User: Here are a target, an SRPBCC family protein or possibly one domain of it, and a nanobody designed against it.

Target: MDITRHINAPVGRVWRIITDLDNAADVLDGITRIERLSGDGYEVGTRWRETRKMLGREASEEMWVTEVEAPHRTVVAAGHGSVSYETEFQLADSDGGTAVTMRFSARMPERRGLRKLADKAMVRLGTSLTRKAMEKDLYCIAREAEKTT

Starting nanobody: EVQLQASGGGLVQAGGSLRLSCAASGRLFSDSVMAWFRQAPGKEREFVTAILWSEDITSYTDSVKGRFTISRDNAKNTVYLEMNSLKPEDTAVYYCATFELIINGKLFDPSEDIYWGQGTQVTVSS

Predicted starting complex, target first:
Amino acid sequence: MDITRHINAPVGRVWRIITDLDNAADVLDGITRIERLSGDGYEVGTRWRETRKMLGREASEEMWVTEVEAPHRTVVAAGHGSVSYETEFQLADSDGGTAVTMRFSARMPERRGLRKLADKAMVRLGTSLTRKAMEKDLYCIAREAEKTT
Amino acid sequence: EVQLQASGGGLVQAGGSLRLSCAASGRLFSDSVMAWFRQAPGKEREFVTAILWSEDITSYTDSVKGRFTISRDNAKNTVYLEMNSLKPEDTAVYYCATFELIINGKLFDPSEDIYWGQGTQVTVSS
């Protein structure tokens, strides 16, 4: 699943906002807390615990950086039990600003019995909720990047 | 614990309409999903439609898209299934169910506990 947003700001500025973990909770309305687990910058292996408020509840997930190609591309992974997902950010110069593409992919365990029925119900609902969260994140990044300083 | 009561089934001619209800007699949460499944004779139970309890986010199986509409009334702890343009192949026992979402960052996964209502028979005659 991909979403793209044009941001009226230079690639370098958008990149600094996306990779600034220490200020992420102030920039991204969906994030309530960031706890660094390793590293003090943004590089492959940087790891943190991210807390989000989703559907009126707080949920935490451990996140880590798997790829960095500054200032154009980064991949962040997350996992819980047998479920894992990745978010890829791709930044391209576009019409005096930046086109930011977020790509989300997940790996789910095979399921049987009644659980398989619930999984079928969730294929489309889950995708819609994930898309909504990603769009909110891009909106917040754009808002921060487009501020006059 | 949640108990679900499905109602509104019956016999209807092809092209007709029915409205099913599923009333919950327990607490539903913002991360609850209410869903309809159906089981035709000799077939496995299959997904029909679902709605998030906190927002108007819905999902439909392709064969009912455009004909069925799910809705919710949070004040009455009830979801409805409006079935229009009914076909003989819609004949089944319809079940409502509820489960909660497990939230893993931006990924949403159903909980292991699924609560099922009793079925209501829908029969569509040709």

How does the nanobody sit?

Reply: Nothing here comes from an assay: the structures and all effects on binding are model predictions. Numbering is sequential along each chain, not by an antibody scheme.

CDR3 makes most of the contact, reaching between the target's helical residues and its strands. Its Phe108 lies against target Met54, Leu55 and Leu129, and its Leu107 against target Val83, Tyr85 and their neighbours. Framework residues Phe37, Phe47 and Trp116 cover the target helix around Leu114 to Ala121. Salt bridges include binder Asp31 to target Arg57 and binder Glu55 to target Lys132.

User: What happens with Ile57Ser in CDR2 and Phe108Val in CDR3?

Reply: Predicted binding is reduced. Ile57 rests on target Leu125 and Leu129, whereas serine hydrogen-bonds to target Lys132. Val108 keeps target Leu129 and meets Met122 and Gly126, but no longer reaches Met54 or Leu55. Both edits remove hydrophobic bulk, so either could be responsible. The starting design stays as the baseline.

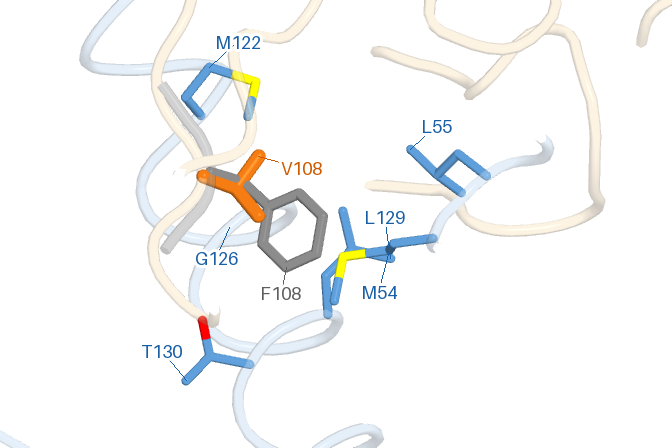
Phe108Val near target Met54, Leu55 and Leu129, with the old side chain gray, the new one orange and target residues blue. Only one of the repeated predictions is pictured each time, with dashes for its possible hydrogen bonds; only those that persist from model to model count as bonds in the text.

User: And Val33Leu in CDR1 with Gly105Phe in CDR3?

Reply: This variant is predicted to destabilize the complex. Leu33 touches target Leu125, as valine does. Phe105 spreads across target Glu50, Arg52, Glu61, Met63 and Tyr85, a strand surface that glycine only grazes, while binder Asn104 loses its backbone hydrogen bond to Tyr85. The ring may displace the loop, though the two edits are not separated here.

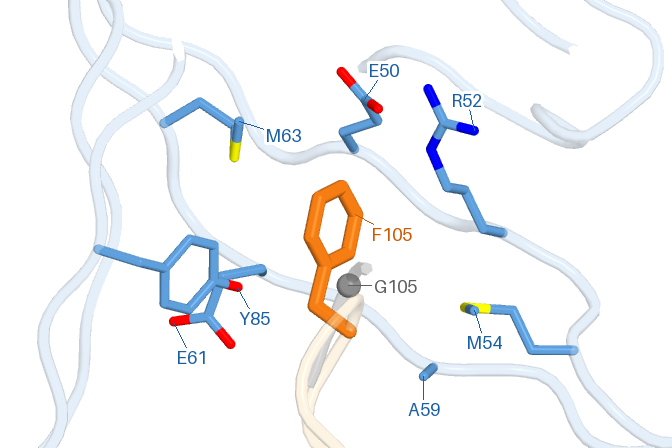
Gly105Phe beside target Glu50, Arg52, Glu61, Met63 and Tyr85.

User: What about Asn104Ser and Glu112Pro, both in CDR3?

Reply: Predicted affinity rises, and this variant becomes the baseline. Asn104 lies against target His80 with a backbone hydrogen bond to Tyr85; serine exchanges these for a hydrogen bond to target Glu61. Position 112 only brushes target Arg115 before and after, so proline might act by stiffening the loop. Neither edit can be credited alone.

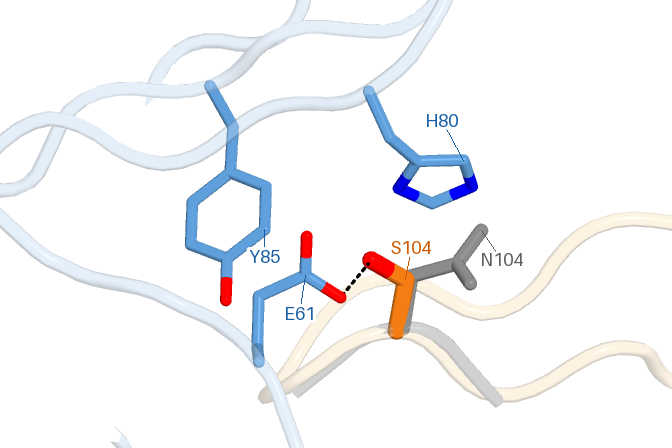
Asn104Ser with target Glu61, His80 and Tyr85.

User: How does Phe108Leu fare on that baseline?

Reply: It is predicted to be damaging. The baseline's ring contacts target Met54, Leu55, Leu129 and Thr130, and leucine retains only Met54 and Leu129. Being hydrophobic appears insufficient here: the site probably needs the breadth of the ring to span both sides.

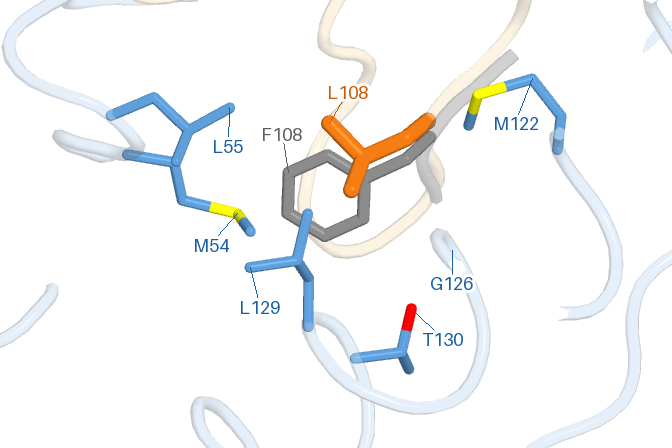
Phe108Leu among target Met54, Leu55, Leu129 and Thr130.

User: What does Val33Leu do by itself?

Reply: Predicted binding is sharply reduced. Leucine keeps target Leu125 and adds Met122, but binder Asp31 comes off target Leu55 and binder Phe47 off target Lys120. The longer side chain may nudge the partners apart. The earlier pairing with Gly105Phe costs less, though on a different baseline.

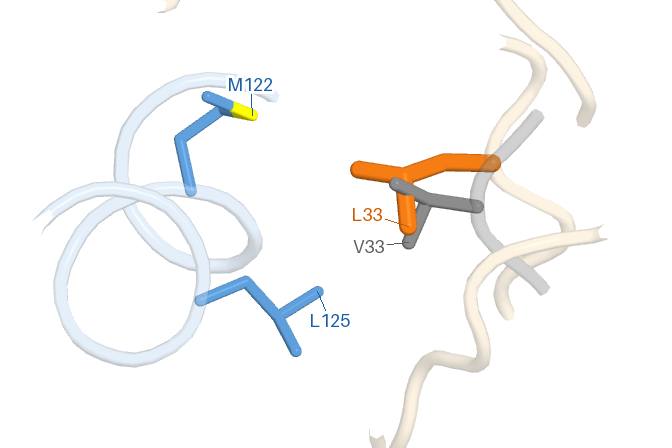
Val33Leu next to target Met122 and Leu125.

User: What about Glu55Trp in CDR2?

Reply: Predicted affinity falls. The glutamate forms a salt bridge with target Lys132, which tryptophan gives up to lean on target Leu55. The charge pair seems to be worth more than the new hydrophobic contact.

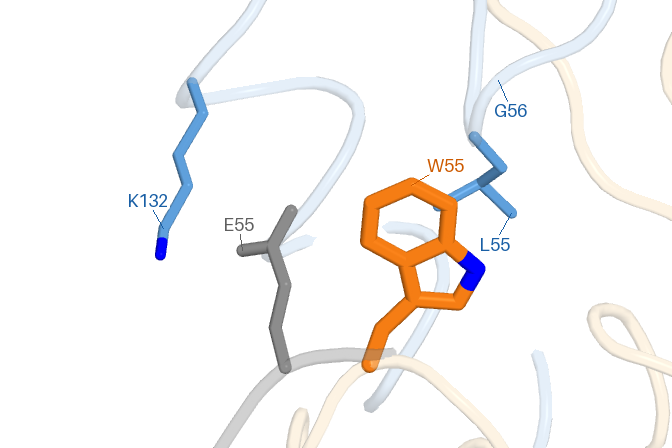
Glu55Trp near target Leu55 and Lys132.

User: And Phe108Val together with Ile114Ser in CDR3?

Reply: The pair is predicted to be severely damaging. Val108 touches only target Gly126 and Leu129, releasing Met54, Leu55 and Thr130. Ile114 lies along target Arg115, while serine finds no lasting partner. Both changes strip away packing, and their shares of the loss are unknown.

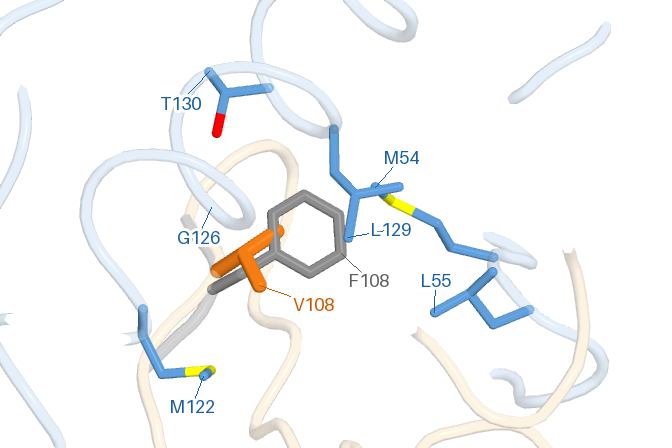
Phe108Val with target Met54, Leu55, Gly126, Leu129 and Thr130.

User: How about Asp31Leu in CDR1?

Reply: It is predicted to destabilize the complex. Leucine still touches target Leu55 and Arg57 but cannot make aspartate's salt bridge to the arginine. Binder Ile103 and Phe108 also lose touch with target Leu55. The acid may help hold this edge of the interface in place.

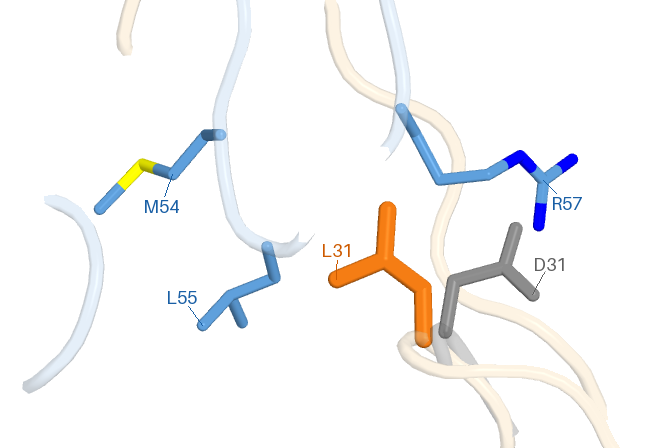
Asp31Leu beside target Leu55 and Arg57.

User: What follows from Lys106Asn and Ser111Gly in CDR3?

Reply: Predicted binding is reduced. Asn106 keeps target Ala133, Met134 and the backbone hydrogen bond to Thr130. It escapes the like charge of target Arg52, but loses Phe104 and turns the salt bridge with Asp137 into a hydrogen bond. Gly111 gains a backbone hydrogen bond to target Arg115, which serine hardly meets, while binder Asp109 loses its salt bridge to that arginine. Either edit could carry the cost.

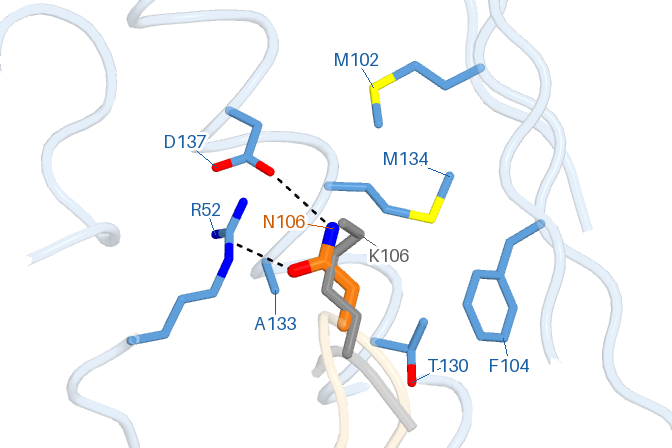
Lys106Asn with target Arg52, Phe104, Ala133, Met134 and Asp137.

User: And Phe29Tyr in CDR1 with Asp109Arg in CDR3?

Reply: This variant is predicted to be advantageous, and both edits join the baseline. Position 29 has no persistent target contact either way. Arg109 keeps target Met108, adds Val83 and removes an acid from near Asp119, but forfeits salt bridges to target Arg111 and Arg115. Binder Leu101 gains a backbone hydrogen bond to target Arg57, while other polar links disappear. These contacts do not clearly explain the gain, and neither edit is isolated.

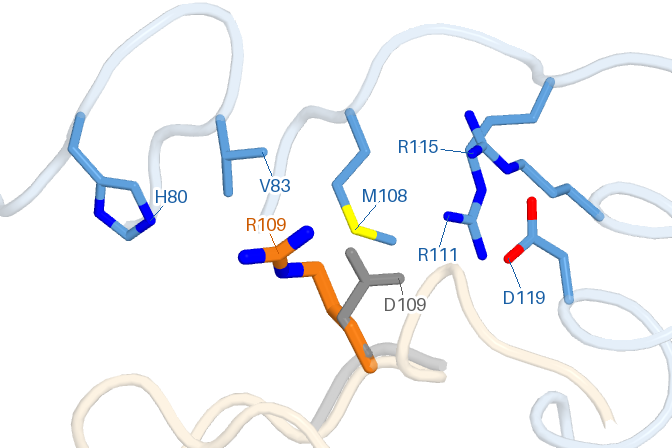
Asp109Arg among target Val83, Met108, Arg111, Arg115 and Asp119.

User: What does Lys106Tyr do?

Reply: It is predicted to stabilize the complex and is carried into the baseline. Tyrosine retains lysine's contacts with target Phe104, Ala133 and Met134, plus the backbone hydrogen bond to Thr130, and extends to Thr87 and Met102. A hydrogen bond to target Asp137 replaces the salt bridge, and the repulsion from target Arg52 goes. The ring probably fills this largely hydrophobic pocket better while its hydroxyl satisfies the acid.

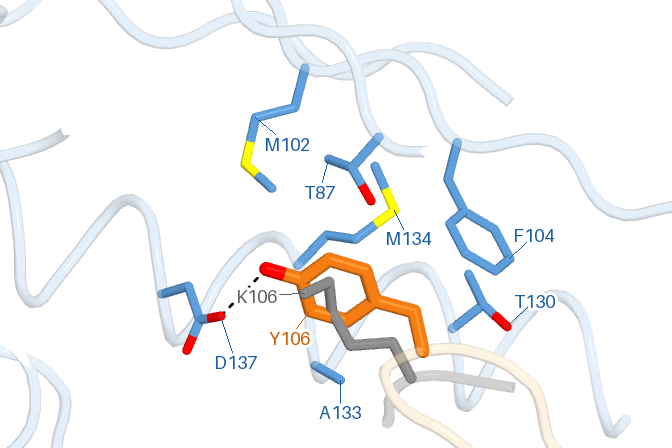
Lys106Tyr with target Thr87, Met102, Phe104, Met134 and Asp137.

User: What about Ser59Tyr in CDR2 and Leu101Phe in CDR3?

Reply: Predicted affinity falls steeply. Position 59 moves from target Leu125 to Arg124. Phe101 keeps target Met122 and adds Leu125, Gly126 and Leu129, but loses the backbone hydrogen bond to target Arg57. One or both rings may be too bulky against the helix, despite the added contact.

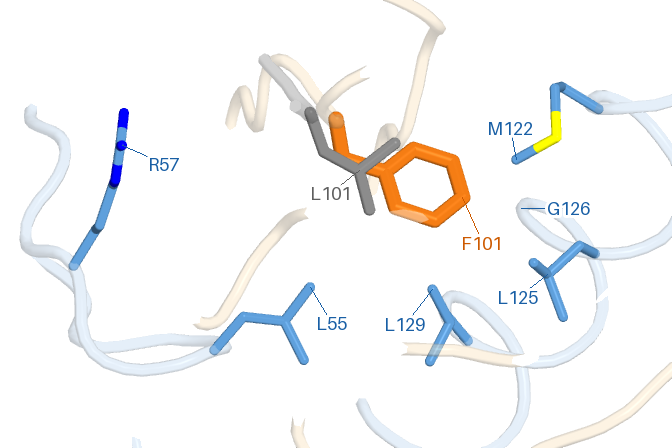
Leu101Phe near target Arg57, Met122, Leu125, Gly126 and Leu129.

User: And Glu55Tyr with Ile103Met in CDR3?

Reply: Together they are predicted to be damaging. Tyr55, like tryptophan, trades the salt bridge with target Lys132 for contact with target Leu55. Met103 keeps target Met54 but leaves Leu55 for Arg52, Lys53 and Ala59. The lost charge pair is a plausible cause again, although methionine may contribute.

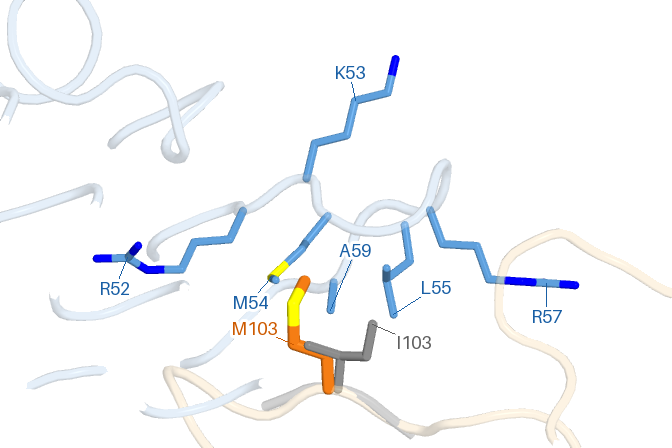
Ile103Met beside target Arg52, Lys53, Met54, Leu55 and Ala59.

User: How do Gly105Glu and Phe108Leu fare together?

Reply: They are predicted to destabilize the complex strongly. Where glycine makes little contact, Glu105 presses on target Arg52 and Tyr85 and brings its charge close to target Glu50. Leu108 again loses target Leu55 and Thr130. The predicted loss exceeds that of Phe108Leu alone on an earlier baseline, suggesting that the glutamate adds a penalty.

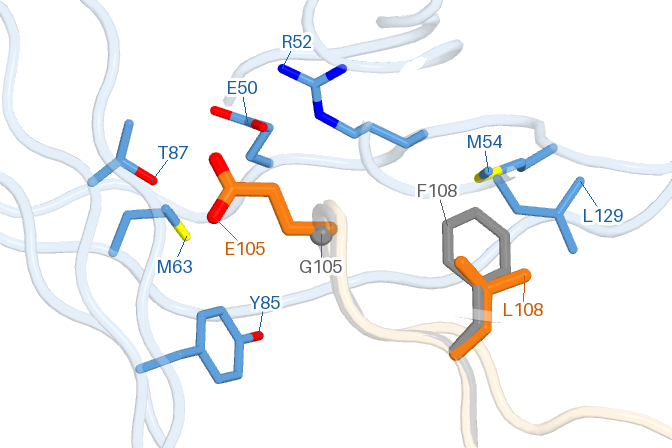
Phe108Leu and Gly105Glu with target Glu50, Arg52, Met54, Tyr85 and Leu129.

User: What about Leu101Gln?

Reply: Predicted binding is reduced. Glutamine still meets target Met122, but the backbone hydrogen bond to target Arg57 is lost. A polar amide is probably a poorer neighbour for methionine than leucine is, and it may also shift the backbone.

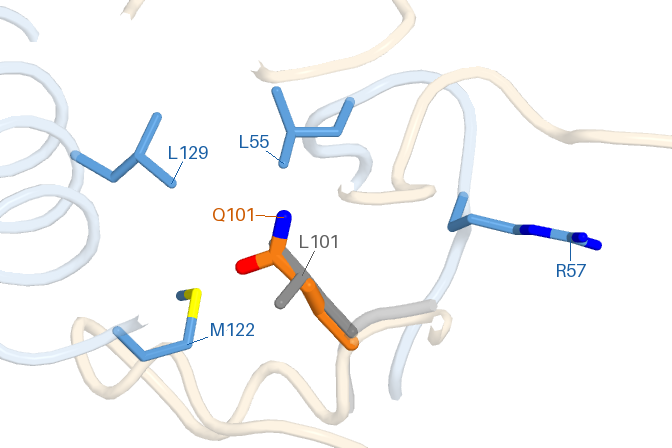
Leu101Gln near target Arg57 and Met122.

User: And Ile51Val in CDR2 with Phe108Arg?

Reply: Predicted affinity falls a long way. Ile51 only skims target Leu125, and valine makes no regular contact. Arg108 holds target Met54 and Leu129 but loses Leu55 and Thr130, and it puts a charge in hydrophobic surroundings. That makes arginine the likelier cause, though it is not isolated.

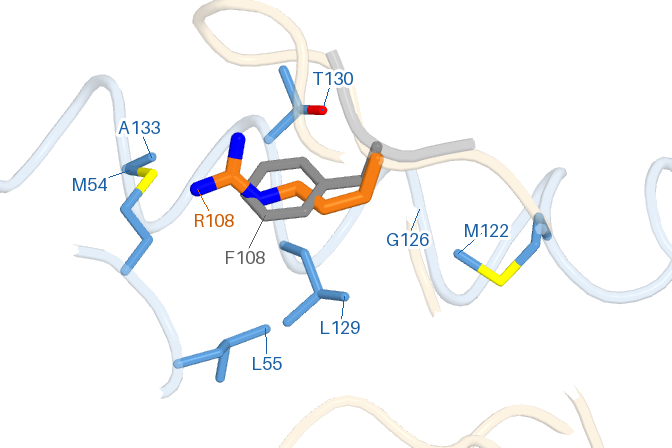
Phe108Arg among target Met54, Leu55, Leu129 and Thr130.

User: What happens with Gly105Ser and Tyr106Trp?

Reply: This variant is predicted to be highly damaging. Ser105 settles against target Tyr85 and Phe104, where glycine leaves room. Trp106 keeps most of tyrosine's packing and reaches target Arg52, but loses Thr87 and the hydrogen bond to Asp137. Binder Phe108 also slips off target Met54. Crowding from either edit, or the missing hydroxyl at 106, could account for it.

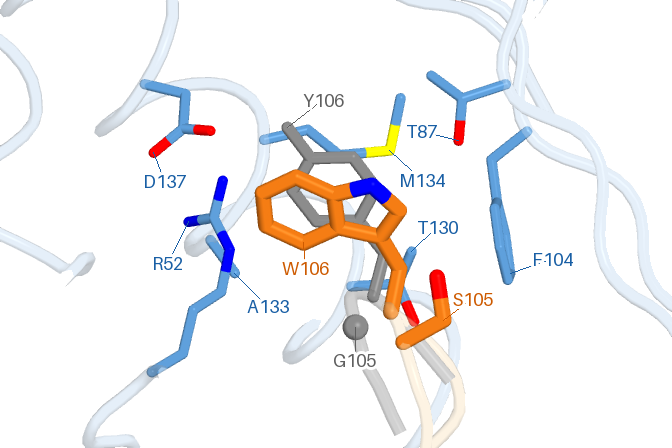
Tyr106Trp and Gly105Ser with target Arg52, Thr87, Phe104 and Asp137.

User: How about Leu101Ser?

Reply: It is predicted to destabilize the complex. Serine only grazes target Leu55 and Met122, giving up leucine's packing on the methionine and its backbone hydrogen bond to target Arg57. Taken with glutamine and phenylalanine, this suggests that a medium-sized hydrophobic side chain fits best. The baseline stands.

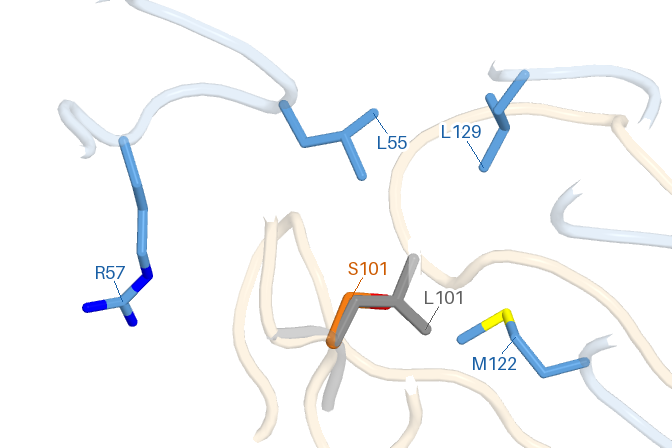
Leu101Ser near target Leu55, Arg57 and Met122.

User: Which design comes out best overall?

Reply: It is the one carrying Phe29Tyr, Asn104Ser, Lys106Tyr, Asp109Arg and Glu112Pro. Its predicted binding is greatly improved over the start, and its interface is modelled with confidence.

Final nanobody: EVQLQASGGGLVQAGGSLRLSCAASGRLYSDSVMAWFRQAPGKEREFVTAILWSEDITSYTDSVKGRFTISRDNAKNTVYLEMNSLKPEDTAVYYCATFELIISGYLFRPSPDIYWGQGTQVTVSS

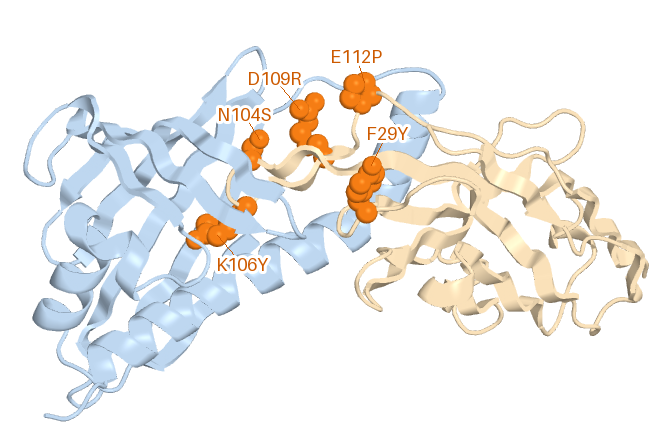
The whole final complex, with the target pale blue, the binder pale orange and side chains that differ from the start as orange spheres.

User: So what does this target want from a binder?

Reply: The predictions favor a CDR3 with closely fitted hydrophobic side chains. They prefer phenylalanine at 108, bridging target Met54 and Leu55 to Leu129 and Thr130; tyrosine at 106, filling the pocket by target Phe104 and Met134 while hydrogen-bonding to Asp137; and leucine at 101, against target Met122. Binder Leu107 and the framework's aromatic residues supply further packing, though no variant probes them.

At the edges they favor acids: binder Asp31 facing target Arg57, and binder Glu55 facing target Lys132. Binder Tyr29, Ser104, Arg109 and Pro112 belong to favorable pairs, but their individual value is unknown.

The predictions argue against shrinking or charging position 108, making 101 polar, replacing those edge acids with hydrophobic residues, or enlarging Val33 to leucine. Gly105 also looks best left alone, although its replacements always come with another edit. Extra contact is no guarantee of better predicted binding, since several larger side chains touch more of this target in variants that fare worse.